User: What surface does the binder cover on UPF0102 protein DRH89_03790, from Candidatus Cloacimonadota?

Target: MINNIKRIGTEGEKKAKDFLISNNYKIIKTNFHSPYGEIDIIAQDGEILVFIEVKTRSSDLDSALNSISISKRKKISKTASYFLSKNDAFYDVFTRFDVIIILNSRTHTSLKHIKEAFVPTF

Starting minibinder: MSLNLSDEEFREIVREVARIGNAEEVARRYLESGKVESAEDLKIKIAAFLMEATGDELERVLSQ

This is the structural model for those sequences.
Amino acid sequence: MINNIKRIGTEGEKKAKDFLISNNYKIIKTNFHSPYGEIDIIAQDGEILVFIEVKTRSSDLDSALNSISISKRKKISKTASYFLSKNDAFYDVFTRFDVIIILNSRTHTSLKHIKEAFVPTF
Amino acid sequence: MSLNLSDEEFREIVREVARIGNAEEVARRYLESGKVESAEDLKIKIAAFLMEATGDELERVLSQ
């Protein structure tokens, strides 16, 4: 079942995916699930495997989106490790953890891609 | 470990991260200049802000 909050998040993730493709990233997986959590986008930037969190926020709809706790960083780290354990093709690659922020207003949307935004907590 | 940054100094760092598009690069410059004692701690603080800030807070900082 999809509601407006999930649709807003899904639209943000689509914008992030399209942005990455336009910047020559290879998309490996979207909405990757593990027993520990989720990663929104897994992509390659050349030889680097990048785990990307997409954060969609709106200044005029702030009450419709919940803040994500700092515990999410730990869940992302465990999920990344899970992905690597299941995908031998990537066992010896450099990894990176990025954030893409999508800010919606009534008149426009902006996207900020921040590379190496956090350190994993393996 | 304390970073000894005012709220405004920290927000200026976040604006710089958004301009450059790389949090590690900015954090290393602040470490090398002696403005912070730990690039890793600065990156953790930046990530916490980016992941936890409201849309209003993000717009105030990132839309400068």

Model: The site spans several strands, a neighboring helix and adjoining loops, though the starting binder has no reliable placement. All structures and outcomes here are computed, not measured.

User: Do M51Y and E52V, in the binder's third helix, disrupt association?

Model: Yes, association is predicted to suffer. Neither version docks convincingly, so contacts cannot explain why. The starting design remains the parent sequence, the best so far.

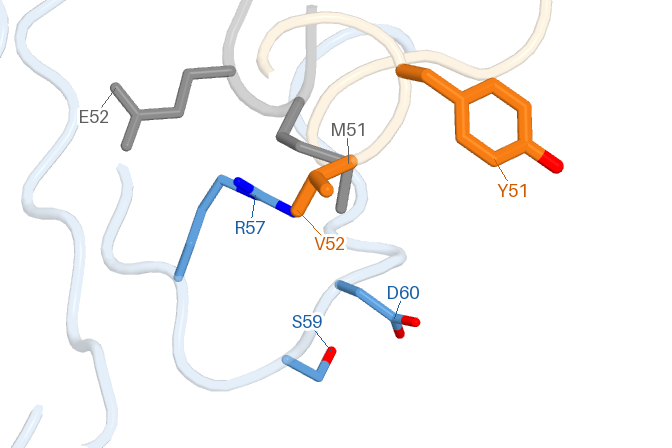
M51Y and E52V superimposed near target Arg57, Ser59 and Asp60, with old side chains gray, new ones orange and target residues blue. Only one of the repeated predictions is pictured each time, with dashes for its possible hydrogen bonds; the description keeps to bonds found in a majority of the models.

User: Does the variant with A48S in helix three, plus G55D and L58H in helix four, lose affinity?

Model: Yes, predicted affinity is lost, again with no dependable pose to interpret. All three are dropped.

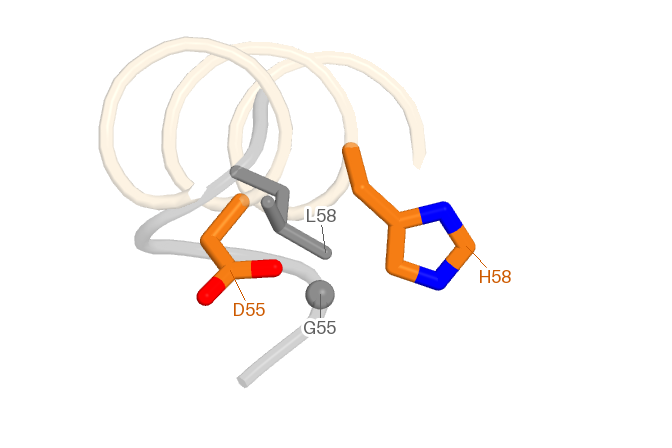
G55D and L58H superimposed, with no target residue nearby.

User: Would you expect G21V in a loop and A23L in helix two to help engagement?

Model: No, they should hinder it. The placement stays uncertain, and neither is kept.

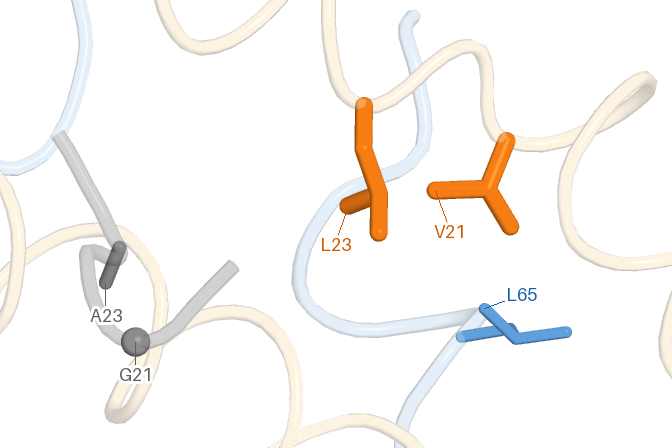
G21V and A23L superimposed near target Leu65.

User: After E24S in helix two and K43H in helix three, how well does it bind?

Model: Probably better than before, and a credible pose emerges. Binder Ser24 hydrogen-bonds to target Glu116, while binder His43 bonds to the backbone of target Glu116 and Ala117 and rests against Phe118. Removing a negative charge near Glu116 may help, though neither substitution is tested alone. Both enter the parent sequence.

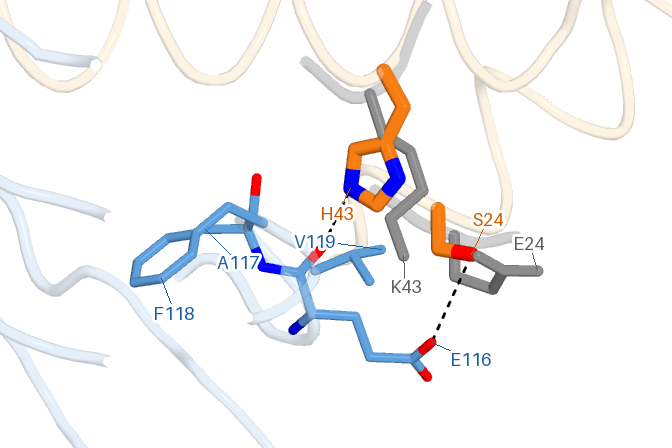
E24S and K43H beside target Glu116, Ala117, Phe118 and Val119.

User: Binder Ser24 bonds to target Glu116, Met51 lies against target Glu53, Ser69 and Lys72, and Thr54 grazes target Asp62 and Asn66. Is binding diminished with S24L, M51F and T54S?

Model: Yes, greatly diminished in the prediction, with no reliable pose left. Leucine cannot make serine's side-chain hydrogen bond, a possible cause, but the three effects are entangled. The parent sequence stands.

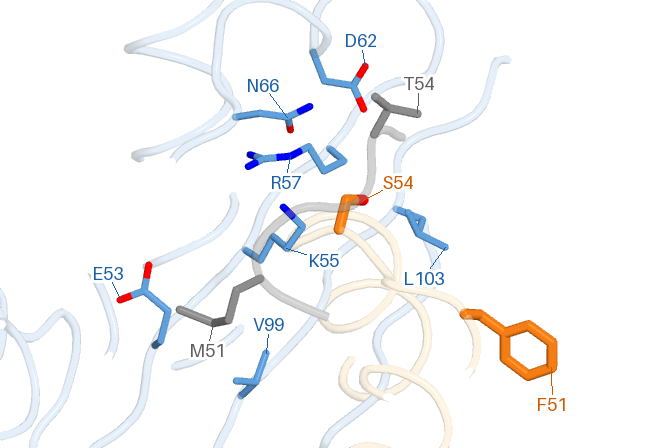
M51F and T54S superimposed near target Glu53, Lys55, Asp62 and Asn66.

User: Is binding lower or higher after M51F alone?

Model: Much higher, the prediction says. Binder Phe51 keeps methionine's contacts, including a backbone hydrogen bond to target Lys55, and also reaches Arg73, Ile76, Val99 and Phe118. The broad, rigid ring probably fills this partly hydrophobic pocket better. It is kept, and the previous loss now points to S24L, T54S or both.

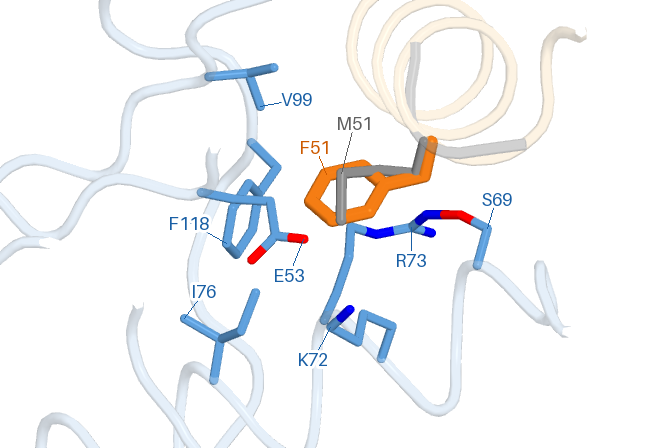
M51F among target Glu53, Ser69, Lys72, Arg73, Ile76, Val99 and Phe118.

User: Binder Ala18, in helix one, only brushes target Lys112. Does A18G disrupt association?

Model: Yes, predicted association is severely disrupted and the pose becomes unreliable. So faint a contact hardly explains that; glycine may instead destabilize the helix. Alanine stays.

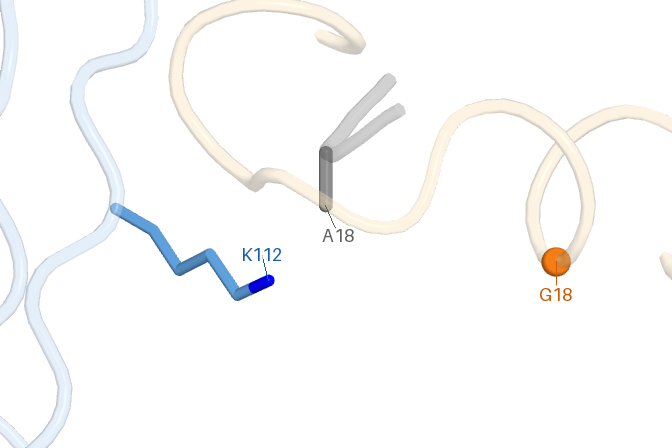
A18G superimposed near target Lys112.

User: Binder Ile20 has no lasting contact, Ile44 grazes target Arg73, and Ala48 grazes target Ser69 and Arg73. Does the I20E, I44E, A48D variant lose affinity?

Model: No, it gains predicted affinity. Binder Glu44 and Asp48 both form salt bridges with target Arg73, and Asp48 hydrogen-bonds to Ser69; Glu20 finds no steady partner. The charge pairing plausibly outweighs lost packing by binder Ala23 and Ala47, and binder Glu25 nearing the like-charged target Glu116. All three carry forward together.

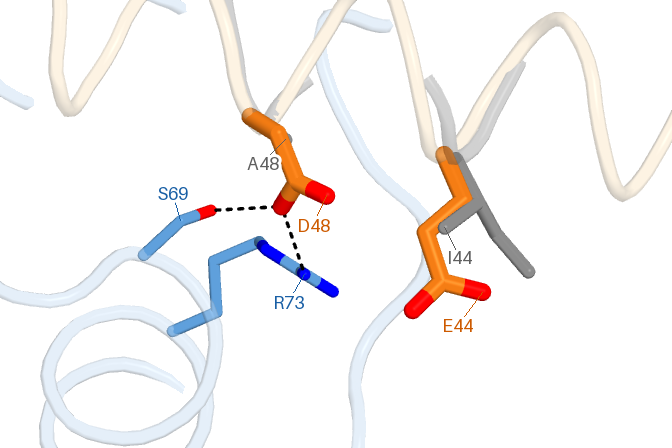
I44E and A48D beside target Ser69 and Arg73.

User: Binder Glu44 pairs with target Arg73, Asp56 makes a backbone hydrogen bond to target Asp62 despite their matching charges, and Glu59 skims target Ser59, Leu103 and Ser105. Would you expect E44Y, D56W and E59I to help?

Model: No, they should hinder engagement badly. Binder Tyr44 leans on target Arg73 without a salt bridge, Trp56 meets target Ser59, and Ile59 meets target Ser58 and Ser59. Binder Asp48 and Phe51 lose touch with target Ser69. The added packing seems a poor trade for polar bonds, and none is kept.

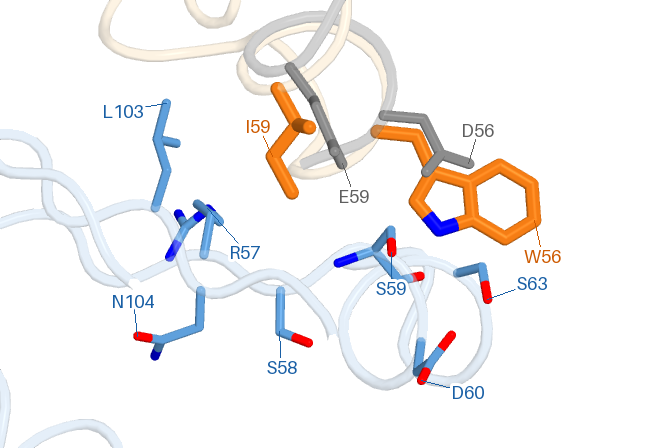
D56W and E59I near target Arg57, Ser58, Ser59 and Leu103.

User: Binder Ser63, in helix four, has no steady partner. After S63N together with A18G, how well does it bind?

Model: Probably far less well. Neither new residue holds a contact, and binder Asn22 loses its hydrogen bond and packing with target Glu116, perhaps because a looser first helix unsettles the following loop. Both are discarded.

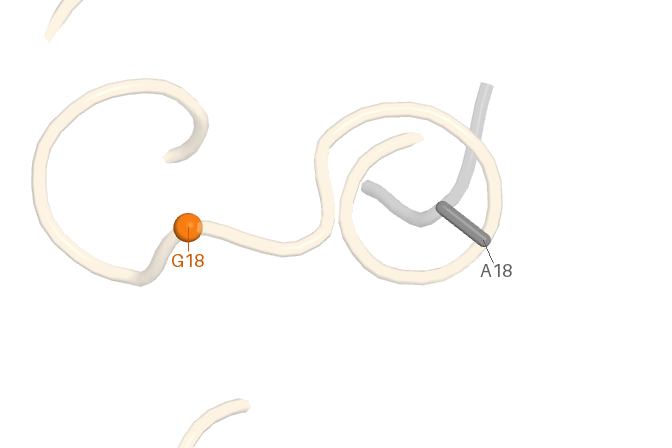
A18G superimposed, with no target residue nearby.

User: Is binding diminished when A18G, beside target Lys112, is tried alone in the current parent sequence?

Model: Yes, predicted binding falls sharply and no trustworthy pose remains. Glycine is costly even with the new salt bridges available, consistent with a structural role for binder Ala18, which stays.

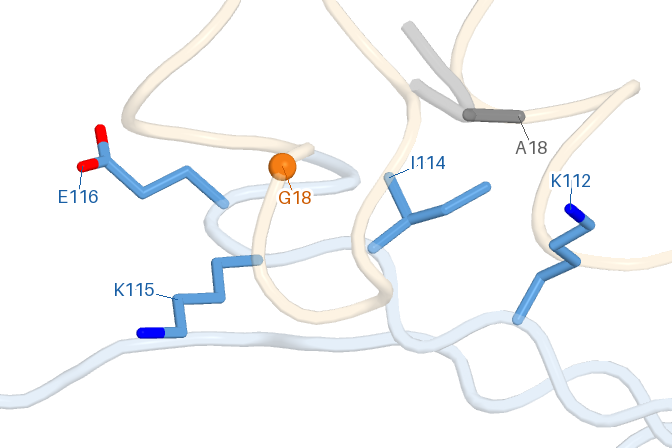
A18G superimposed near target Lys112, Ile114, Lys115 and Glu116.

User: And is binding lower or higher after S63N alone?

Model: Neither; essentially the same in the prediction. Binder Asn63 hydrogen-bonds to target Ser110, and binder Leu62 meets target Lys112, but these peripheral contacts apparently add little. This implicates A18G in the paired loss. The parent sequence is unchanged.

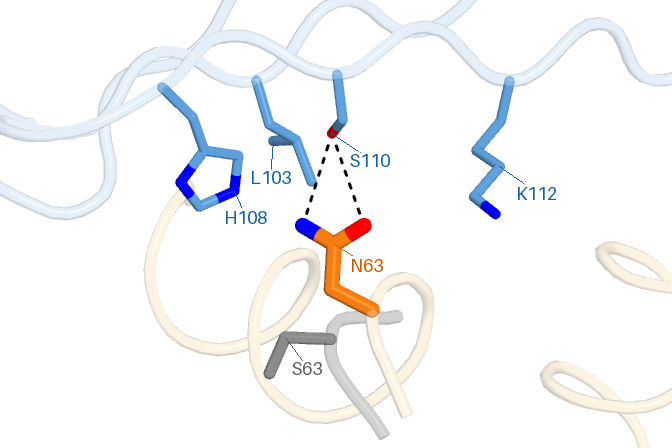
S63N near target Leu103, His108, Ser110 and Lys112.

User: Binder Leu31, in helix two, makes no regular contact, while Asp56 adjoins target Asp62. Do L31A and D56E disrupt association?

Model: No, predicted association is about unaffected. Binder Ala31 stays clear, and Glu56 merely grazes target Ser59 and Asp62. Its lost backbone bond may be offset by less repulsion and new contacts, including binder Phe51's backbone bond to target Ser67. Neither is adopted.

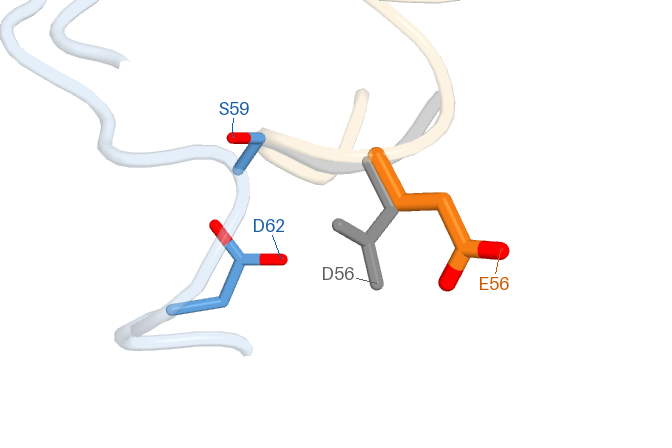
D56E beside target Ser59 and Asp62.

User: Binder Arg29, also in helix two, has no consistent partner. Does the R29K variant lose affinity?

Model: No, predicted affinity is preserved. Lysine keeps the charge and likewise stays off the target, which likely explains the tolerance. Arginine remains.

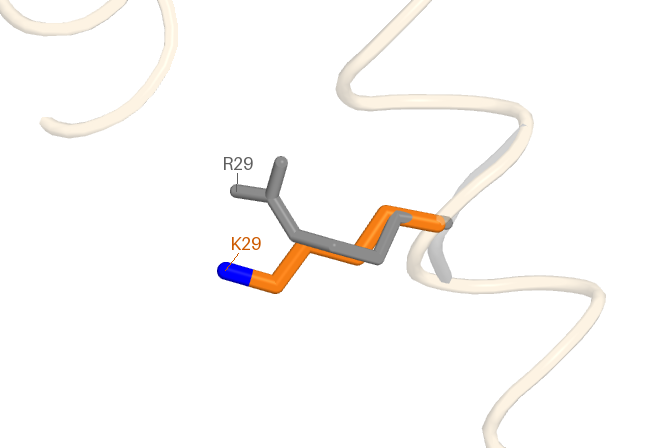
R29K, with no target residue nearby.

User: Binder Ala23 shares a backbone hydrogen bond with target Lys115, Leu50 rests on target Ile114, and Phe51 fills its pocket. Would you expect A23L, L50H and F51I to help?

Model: No, they should hinder engagement severely, and the pose is no longer credible. Isoleucine probably cannot match the ring's reach, histidine is polar for a hydrophobic partner, and leucine may crowd the backbone pairing. Their shares cannot be separated, and all are dropped.

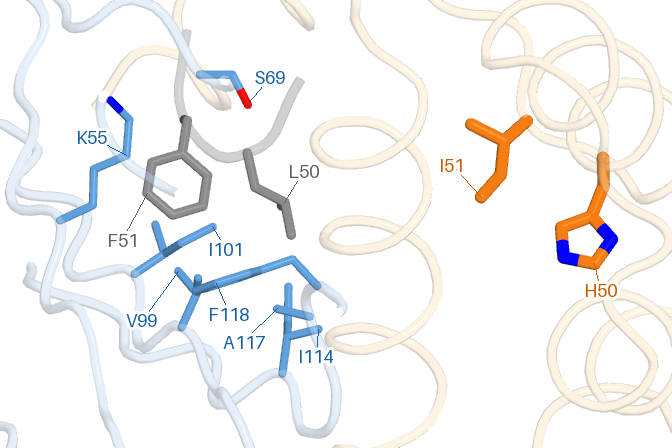
L50H and F51I superimposed near target Val99, Ile101, Ile114 and Phe118.

User: After D56E alone, beside target Asp62, how well does it bind?

Model: Probably about as well as before. Binder Glu56 loses both the backbone bond and the repulsion at target Asp62 and just grazes Ser59, while binder Glu59 settles against target Ser59 and Leu103. These shifts may cancel out. Aspartate stays.

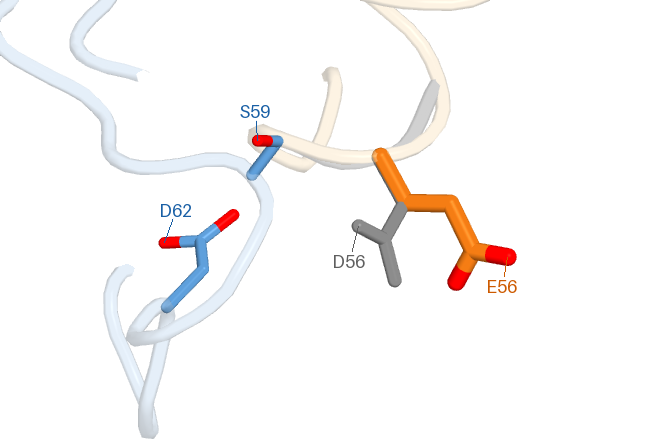
D56E near target Ser59 and Asp62.

User: Binder Met1 has no stable contact. Is binding diminished in the M1Q variant?

Model: No, predicted binding is undiminished. Glutamine finds no partner either, so this terminus seems unimportant to the interface. Methionine is retained.

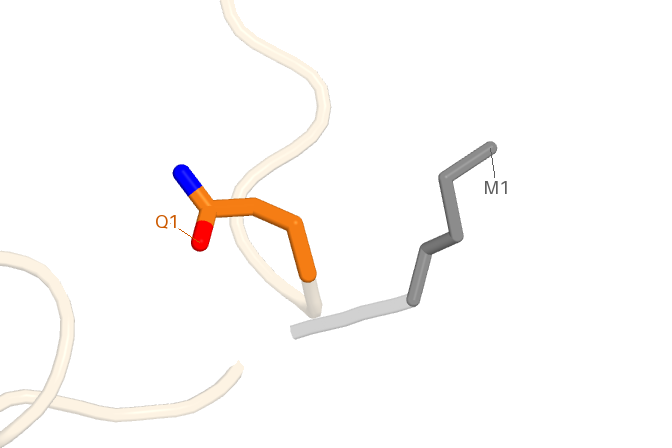
M1Q superimposed, with no target residue nearby.

User: Which design is best overall, and what does this target want?

Model: The best carries I20E, E24S, K43H, I44E, A48D and M51F, with a confident modelled interface and far better predicted binding than the start.

Final sequence: MSLNLSDEEFREIVREVAREGNASEVARRYLESGKVESAEDLHEKIADFLFEATGDELERVLSQ

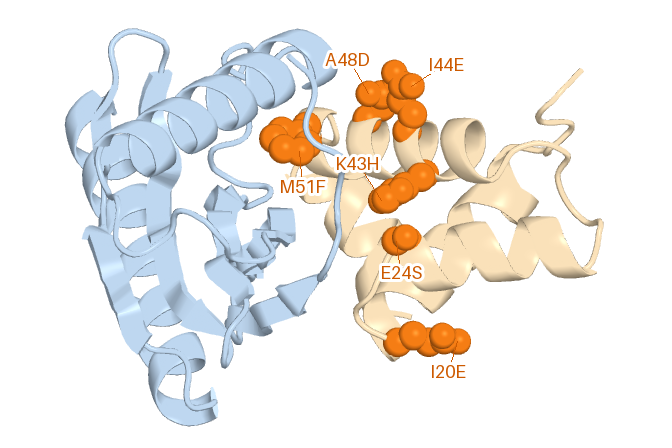
The final complex, with the target pale blue, the binder pale orange and substituted side chains as orange spheres.

The predictions most clearly favor phenylalanine at binder position 51, reaching target Ile76, Val99 and Phe118. Around it sit hydrophobic residues: binder Val17 and Leu50 on target Ile114, and binder Leu58 and Leu62 on target Ile101 and Leu103.

On evidence from grouped substitutions, they also favor acids at binder positions 44 and 48 facing target Arg73, a small hydrogen-bonding side chain at 24 facing target Glu116, and histidine at 43 by target Phe118. Binder Gly21, Ala23 and Ser24 pair backbones with target Lys115 and Glu116.

Avoid glycine at binder position 18, and be wary of trading the ring or the polar bonds for other hydrophobic side chains. The substitutions tried at binder positions 1, 29, 31 and 63, like D56E, change the predictions little.